The target was GTP-dependent dephospho-CoA kinase from Halobacterium salinarum.

Target sequence: MSETDAAATLPADARDAFKSPIGPVYTDAAALLADATPPIIAVGDVVTYHLVDAGQTPAVAVVDGRTERDAVRPAVRDAIPEPDLTVASEPGTVSVSLVRALVDAIADADATVVSVDGEEDLAVVPAVLAAPADATVVYGQPGEGMVRVPVTDAGRAEMRERADRLETTAAFWRLVD

Starting minibinder sequence: LEEEMAPAFRRLMRLFKDDFDWDKKIIEGDFTLEEVEAVSDEEKREALRLYYELIEEYRAENQ

Predicted starting complex, target first:
């Protein structure tokens, strides 16, 4: 399977599967961090911004690298960490390269920023499934705030149930396992 | 110009700290003047208008 091939795809009729948060929701990053255990894996620019602003650089951050943000780049440059690598992931997909980058970044002792050309939101799925026990995944819930996902047996099971709504490949499961 | 953009951005993030939809728009620069003018809180609207103008000026200088 090619690096740019989808490891998983979200069918148009399954978007409702991701409308509700899978963990407690916070508007205050310090409160979230008080409840969180490292390593912390952040998915999304907004959550990454707030965690860094509160003094916690995530072990892994997945951020949006689309060129439209070039106009804001001088404003945000110091607030969001520089990317270490860039992968492509088409909207509504989780690419093989994104899953591989996440797995490698989670295993890396140094903090890693993964920039996504495309859509990074579905990265929460492989992030929770591949993260070590007791890690914390943080992602943004539109209209609500930051969701804290403790990577426990229960948290993995909840994410696995949502992942079953995706069209996954053998490669996806091989990479996250 | 670039010196002014970072402080304007940080002010907006403080003002919109509990509004994650606007936080995303501010971080991505993905909003229109119509959206700015629709904001009811005057202080937020003024801060957004300033930021919008700085972004537009940056685009014009770096086209």
């Amino acid at each position: 399977m090619s690096e740019t091939d989808a490891a998983a795809t979200l069918p148009a009729d399954a978007r409702d599967a991701f409308k509700s948060p899978i963990g407690p929701v916070y508007t205050d990053a310090a409160a979230l961090l008080a409840d969180a255990t490292p390593p912390i894996i952040a998915v999304g620019d907004v959550v990454t911004y707030h965690l860094v602003d509160a003094g916690q650089t995530p072990a892994v951050a997945v951020v949006d690298g689309r060129t439209e943000r070039d106009a804001v780049r001088p404003a945000v440059r110091d607030a969001i960490p520089e990317p270490d690598l860039t992968v492509a992931s088409e909207p509504g997909t989780v690419s093989v390269s994104l899953v591989r980058a996440l797995v490698d970044a989670i295993a890396d002792a140094d903090a890693t920023v993964v920039s996504v050309d495309g859509e990074e939101d579905l990265a929460v799925v492989p992030a929770v499934l591949a993260a070590p026990a007791d890690a914390t995944v943080v992602y943004g819930q539109p209209g609500e705030g930051m969701v804290r996902v403790p990577v426990t047996d229960a948290g993995r099971a909840e994410m696995r149930e949502r992942a079953d709504r995706l069209e996954t490949t053998a490669a996806f499961w091989r990479l996250v396992d | 110009l670039e010196e002014e953009m970072a402080p304007a951005f940080r002010r907006l993030m403080r003002l919109f700290k509990d509004d994650f939809d606007w936080d995303k728009k501010i971080i991505e620069g993905d909003f229109t003047l119509e959206e700015v003018e629709a904001v009811s809180d005057e202080e937020k609207r003024e801060a957004l208008r300033l930021y919008y103008e700085l972004i537009e000026e940056y685009r014009a200088e770096n086209q």

All structures and outcomes here were predicted by a model, and none was measured experimentally.

The first step, Phe9Trp in the binder's first helix, ranked lower than the starting design. Phenylalanine had rested against the target's Tyr49, Ala75 and Val76, and tryptophan kept these partners while also reaching Ala79. Elsewhere, binder Lys24 came near the like charge of target Arg66. The larger ring may have fitted this hydrophobic patch less comfortably despite its extra reach.

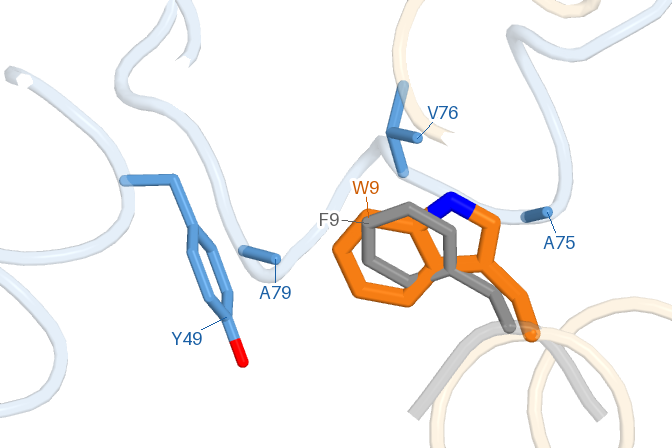
Phe9Trp, with the old side chain in gray, the new one in orange, and target Tyr49, Ala75, Val76 and Ala79 in blue. Throughout, dashed lines are the polar contacts of just the one model drawn; some don't hold up in repeat predictions, and the text doesn't count them.

Leu12Ala + Asp18His scored about level with the starting design and was not kept. Binder position 12, in the first helix, had no steady target contact with either side chain. In the following loop, aspartate had only grazed target Thr27, whereas histidine hydrogen-bonded to its backbone and lay against both it and Asp28. Binder Ile27 lost target Asp45, which may have offset that gain.

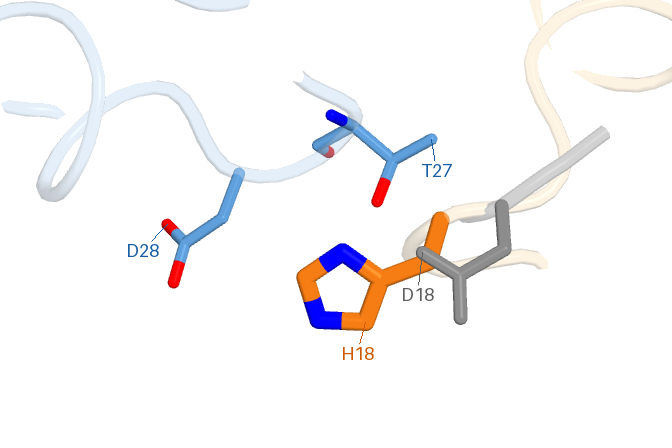
Asp18His beside target Thr27 and Asp28.

With Asp18Ser + Lys24Val, computed binding probably went down, and the starting design stayed. Serine gave up the binder loop's faint contact with target Thr27, while valine, in the second helix, met target Val46 as lysine had. Valine is less suited to a helix than lysine, a possible cost, but the effects of the two substitutions could not be separated.

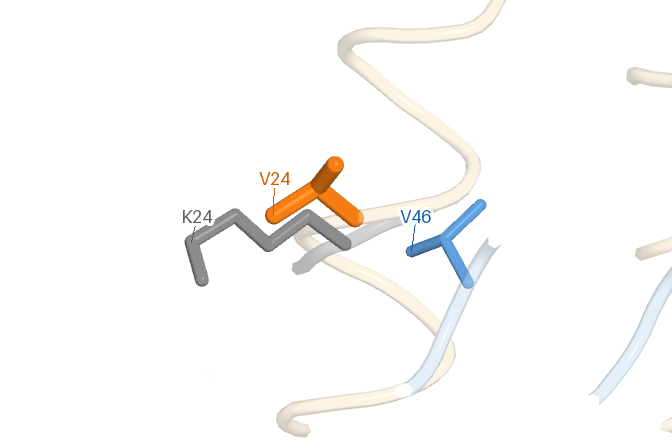
Lys24Val next to target Val46.

Tyr58Leu, in the binder's fourth helix, left the ranking about where it was. The tyrosine had spanned target Ala71 and Pro74, and the shorter leucine reached only Ala71. Other contacts were traded: binder Tyr51 left target Ala75, for instance, while binder Arg10 formed a salt bridge with target Asp78. The aromatic ring seemed dispensable, although the substitution was not adopted.

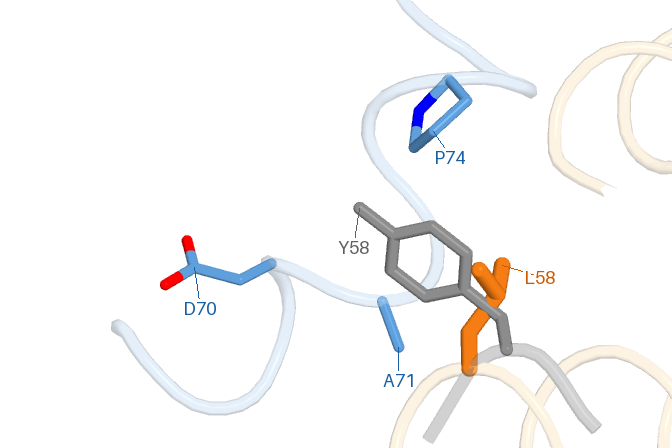
Tyr58Leu with target Asp70, Ala71 and Pro74.

Met5Val was about as likely to bind as the starting design, by the model, and was set aside. Methionine had extended from the binder's first helix onto target Pro74 and Ala75, while valine only brushed Ala71 and Ala75. The neighboring binder residue Ala6 settled against target Ala75, perhaps making up for the shorter side chain.

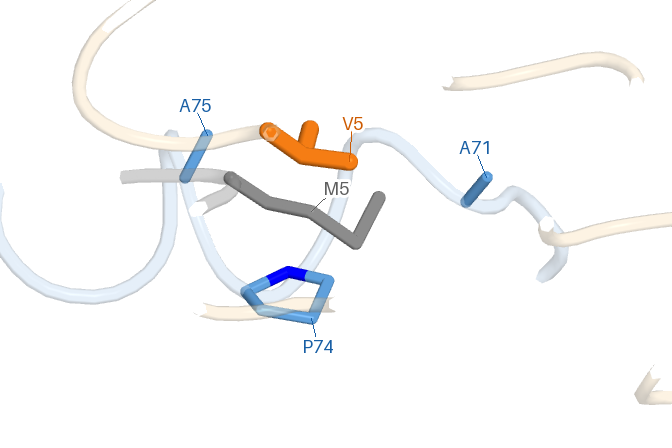
Met5Val near target Ala71, Pro74 and Ala75.

Phe20Thr, in the binder's second helix, made no clear difference to computed binding and was not retained. The ring had covered target Val46, Gly145 and Met146, but threonine made only glancing contact with Gly143. Binder Asp21 also lost its hydrogen bond to the target's Gly143 backbone. Binder Ile27 and Glu28 picked up target His50 and Val46, respectively, yet the contacts did not fully explain why losing so much nonpolar surface cost so little.

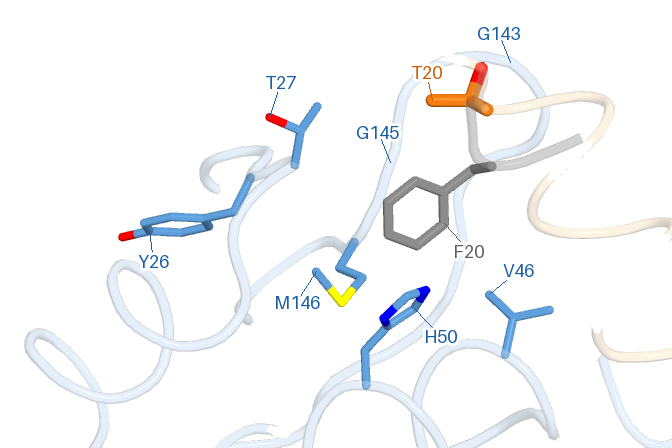
Phe20Thr among target residues including Val46, Gly143, Gly145 and Met146.

Met13Ala was inferior to the starting design by the score. Methionine had reached from the binder's first helix to target Tyr49, and alanine was too short to hold any steady contact. Binder Phe20 also slipped off target Val46 and Met146, and binder Asp21 lost its hydrogen bond. A long, flexible nonpolar chain suits the face of a tyrosine ring, and this one may have helped seat the neighboring helix too.

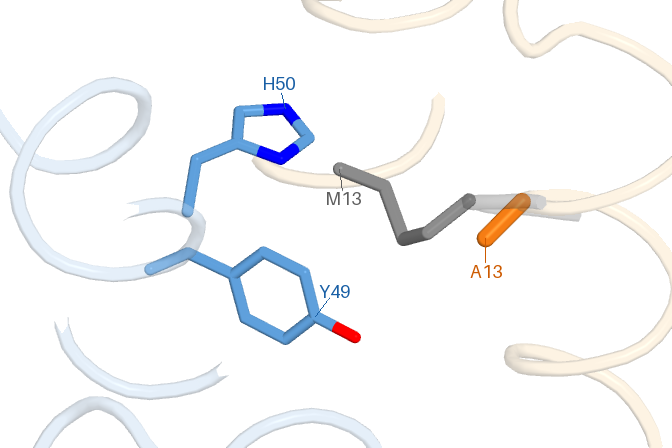
Met13Ala opposite target Tyr49 and His50.

Lys24Tyr ranked about even with the starting design, which remained the best design so far. Where lysine had touched only target Val46, tyrosine added Gly140 and Pro142 and hydrogen-bonded to the backbone of Gln141 and Gly145. Binder Phe20, however, moved from target Val46 and Met146 toward Thr27 and Gly143. The two binder rings, a helical turn apart, may have competed for the same surface.

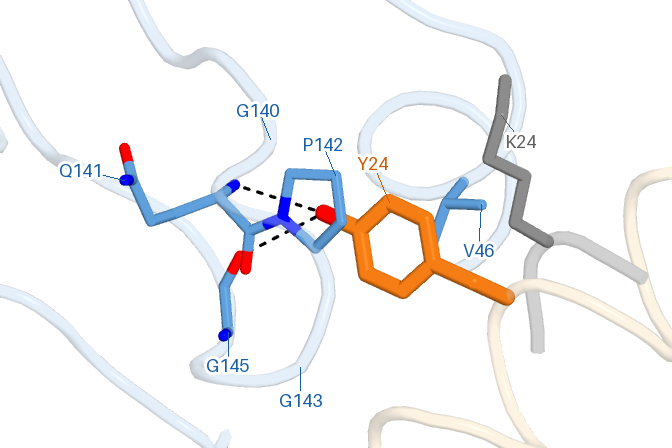
Lys24Tyr with target Val46, Gly140, Gln141, Pro142, Gly143 and Gly145.

Arg10His, in the binder's first helix, scored above the starting design and became the best design so far. Arginine had made marginal contact with target Asp78, and histidine lay just as lightly against Tyr49, Ala75 and Ala79. A compact, mostly neutral ring might sit well beside those largely nonpolar residues, but such faint contacts did not account for the improvement.

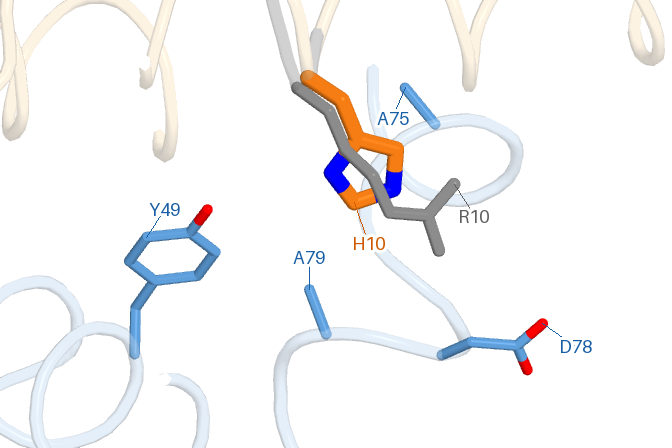
Arg10His near target Tyr49, Ala75, Asp78 and Ala79.

Adding Phe9Val + Phe20Asn to the His10 design sent computed binding down. Valine kept target Tyr49 and Ala75 but fell short of Val76. Asparagine hydrogen-bonded to the target's Glu144 backbone and stayed on Gly145, giving up the ring's contacts with Val46, Val47, Gly140 and Met146. Lost hydrophobic contact was a plausible cause. Since Phe20Thr had been tolerated earlier, suspicion fell on binder position 9, though this step did not isolate it.

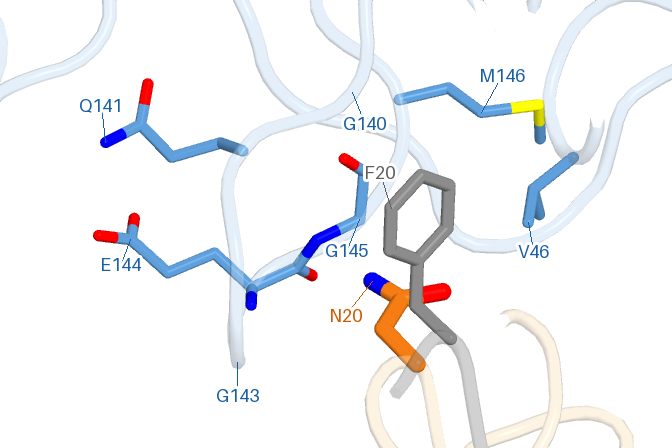
Phe20Asn with target residues including Val46, Gly140, Glu144, Gly145 and Met146.

Ala6Ile, in the binder's first helix, scored much like the His10 design and was not carried forward. Alanine had skimmed target Pro74 and Ala75, whereas isoleucine leaned on Asp78, a charged partner for a nonpolar side chain. Binder His10 gained a hydrogen bond to that aspartate, but binder Met5 came away from target Pro74 and Ala75. The added bulk appeared merely to redistribute contact along this target helix.

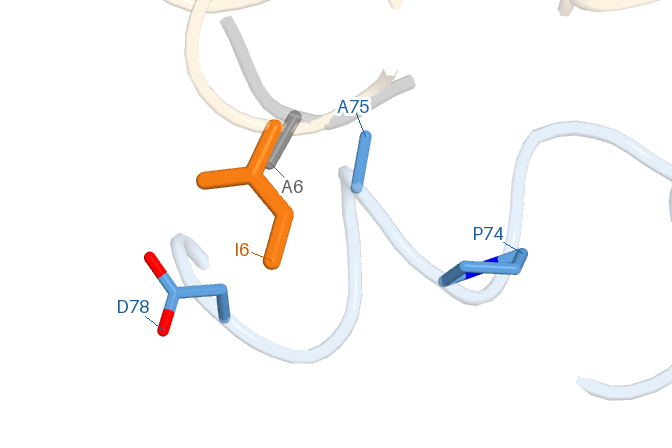
Ala6Ile beside target Pro74, Ala75 and Asp78.

After Lys24Glu + Ile27Leu, computed binding was essentially unchanged, so the His10 design stayed. Glutamate still lay against target Val46, and the reversal of charge ended the lysine's like-charge approach to target Arg66. Leucine matched isoleucine's contacts with target Asp45, Val46 and Tyr49. Both substitutions preserved the packing of the binder's second helix, which perhaps mattered more than the charge at position 24.

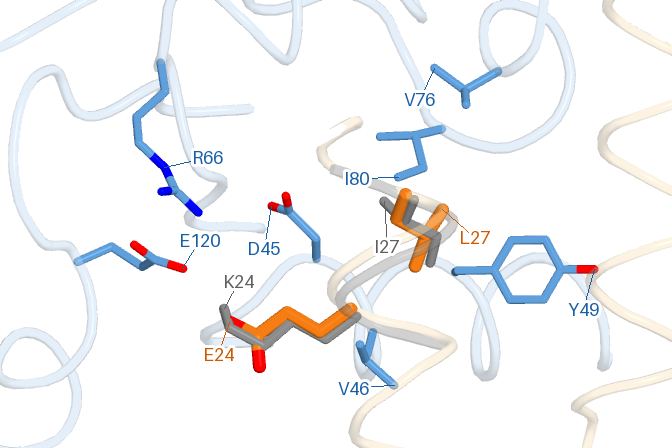
Lys24Glu + Ile27Leu with target residues including Asp45, Val46, Tyr49 and Arg66.

Asp23Met + Ile55Arg made the design less likely to bind, by the model, than the best design so far. In the binder's second helix, aspartate had touched target Val46 and hydrogen-bonded to His50. Methionine contacted both, along with target Tyr49, but did not replace the bond. In the fourth helix, the new arginine lay across target Ala71 and Val72, while binder Arg59 lost Ala71. Either the missing hydrogen bond or a charge placed on a nonpolar patch could have been responsible.

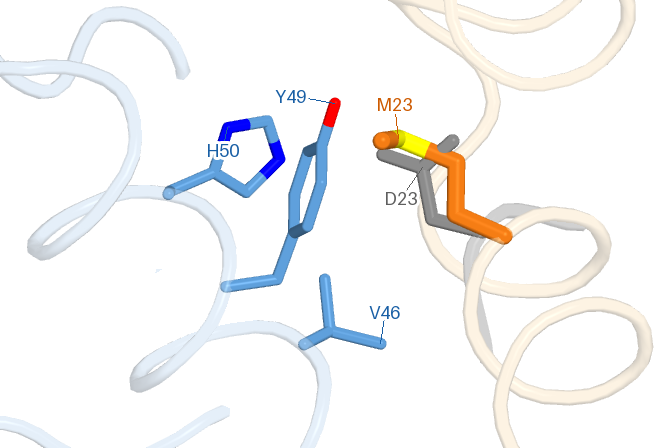
Asp23Met against target Val46, Tyr49 and His50.

The step Asp23Thr + Glu28Ser scored below the His10 design. Threonine scarcely reached target Val46 and made no hydrogen bond to His50. Farther along the binder's second helix, glutamate had formed a salt bridge with target Arg66 while sitting close to the negative Asp45 and Asp64. Serine shed both attraction and repulsion, only grazing target Thr67, Asp70 and Val72. This step and the previous one shared the loss of the bond to target His50, suggesting that it mattered, although neither changed binder Asp23 alone.

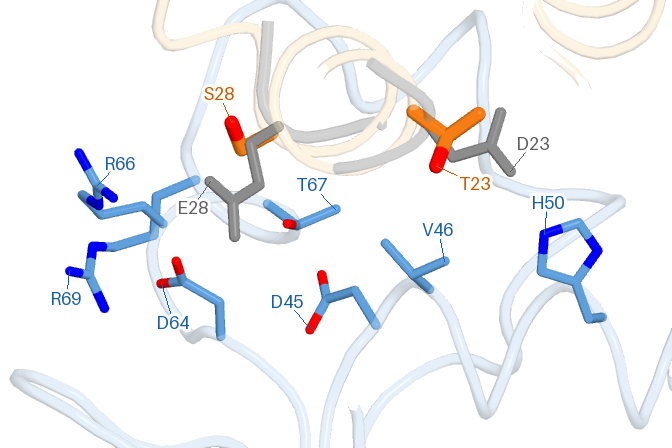
Asp23Thr + Glu28Ser with target residues including Asp45, Val46, His50, Asp64 and Arg66.

His10Arg + Glu28Gly ranked higher than the His10 design and took over as the best design so far. The restored arginine rested on target Ala79. Glycine made only slight contact with target Asp70 and Val72, and it removed the carboxylate near target Asp45 and Asp64 at the price of the salt bridge to Arg66.

With binder position 10 back to arginine, Glu28Gly was the sole difference from the starting design and so accounted for the gain over it. Relief of charge repulsion was a reasonable explanation. Serine should have offered similar relief, but its benefit may have been masked by Asp23Thr, or having no side chain may have mattered in itself.

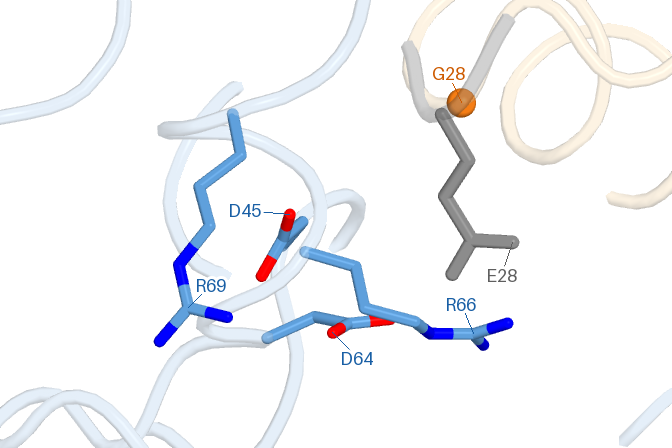
Glu28Gly near target Asp45, Asp64, Arg66 and Arg69.

Met5Leu, made on the Gly28 design, lowered computed binding and was dropped. Leucine met target Pro74 and Ala75 just as methionine had, and new contacts appeared elsewhere, including a salt bridge from binder Arg10 to target Asp78. The contacts did not explain the decline. Nor was branching alone a convincing reason, since valine had been tolerated here in the starting design.

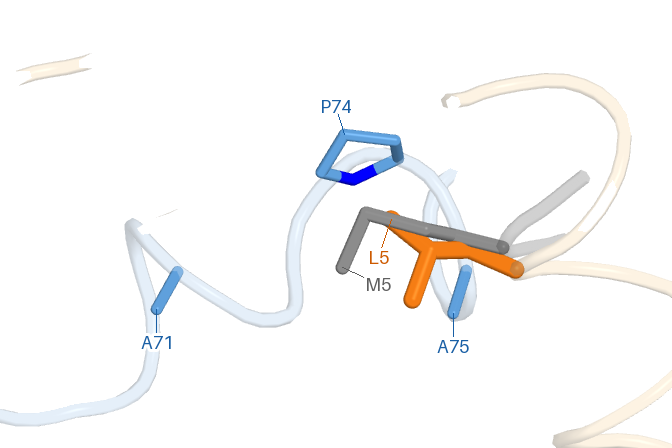
Met5Leu beside target Ala71, Pro74 and Ala75.

Lys24Tyr, tried this time on the Gly28 design, scored far below it. Tyrosine again went beyond the lysine's contact with target Val46 to reach Gly140 and Pro142, and it hydrogen-bonded to the Gln141 backbone, though no longer to Gly145. Binder Phe20 shifted from target Val46 and Gly140 toward Thr27 and Gly143, and binder Met5 lost target Ala75. A similar rearrangement had been harmless in the starting design, so the contacts left the size of the fall unexplained. The effect of the tyrosine apparently depended on the residue at binder position 28.

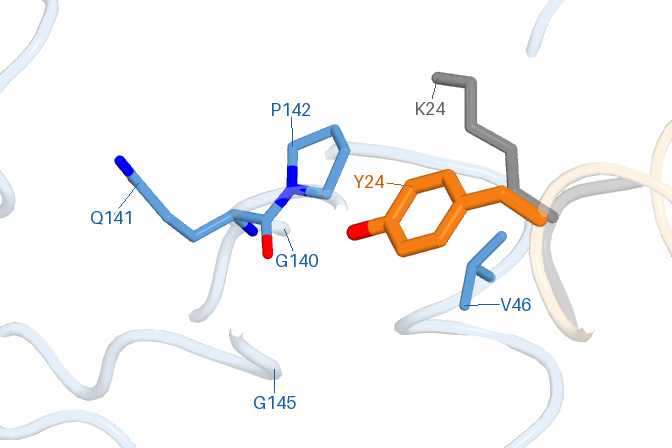
Lys24Tyr with target Val46, Gly140, Gln141, Pro142 and Gly145.

Leu12Ala on its own was slightly superior to the Gly28 design by the score and was kept. Neither side chain made steady contact with the target, so any benefit was presumably indirect, perhaps through how the binder's first helix sat against the rest of its fold. The same substitution had brought no clear change when paired with Asp18His, consistent with a small effect.

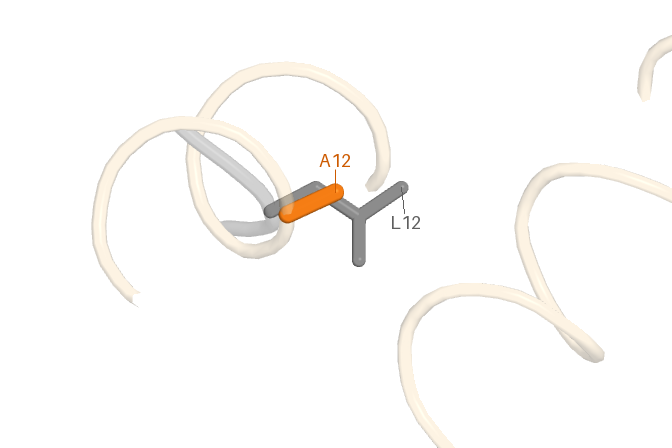
Leu12Ala, with no target residue near enough to be drawn.

The best design overall was the starting sequence with Leu12Ala + Glu28Gly. It ranked far higher than the start, and its interface was predicted with confidence.

Final sequence: LEEEMAPAFRRAMRLFKDDFDWDKKIIGGDFTLEEVEAVSDEEKREALRLYYELIEEYRAENQ

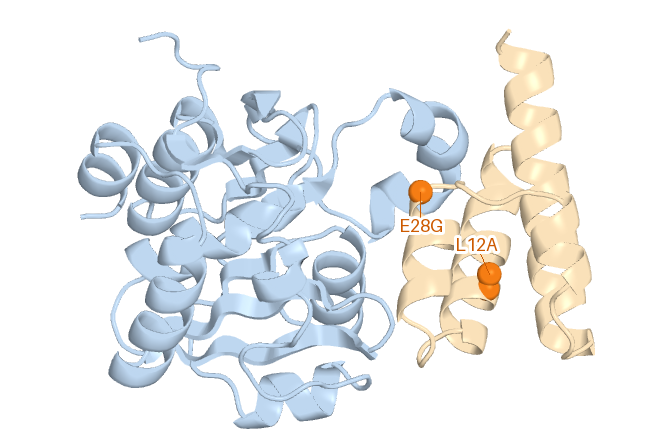
The final complex, with the target in pale blue, the binder in pale orange and the Leu12Ala + Glu28Gly changes as orange spheres.

Taken together, the predictions favored a binder that laid nonpolar side chains over target Val46, Tyr49 and the helix from Ala71 to Ala79. In the binder's first helix, that meant phenylalanine rather than tryptophan at position 9, methionine rather than alanine at 13, and methionine rather than leucine at 5. In its second helix, isoleucine or leucine served at position 27, and Asp23 appeared worth keeping as a hydrogen-bond partner for target His50. Binder Phe20 covered the target's Gly140 to Met146 region, and binder Tyr51, Ile55, Tyr58 and Arg59 lined the target helix, although smaller residues were tolerated at 20 and 58.

The clearest predicted gain came from glycine in place of glutamate at binder position 28, which argued against putting a negative charge near target Asp45 and Asp64. The predictions also favored avoiding tyrosine at binder position 24 once Gly28 was present. Larger side chains that added contacts did not raise the ranking, and both substitutions in the final design made the binder's residues smaller.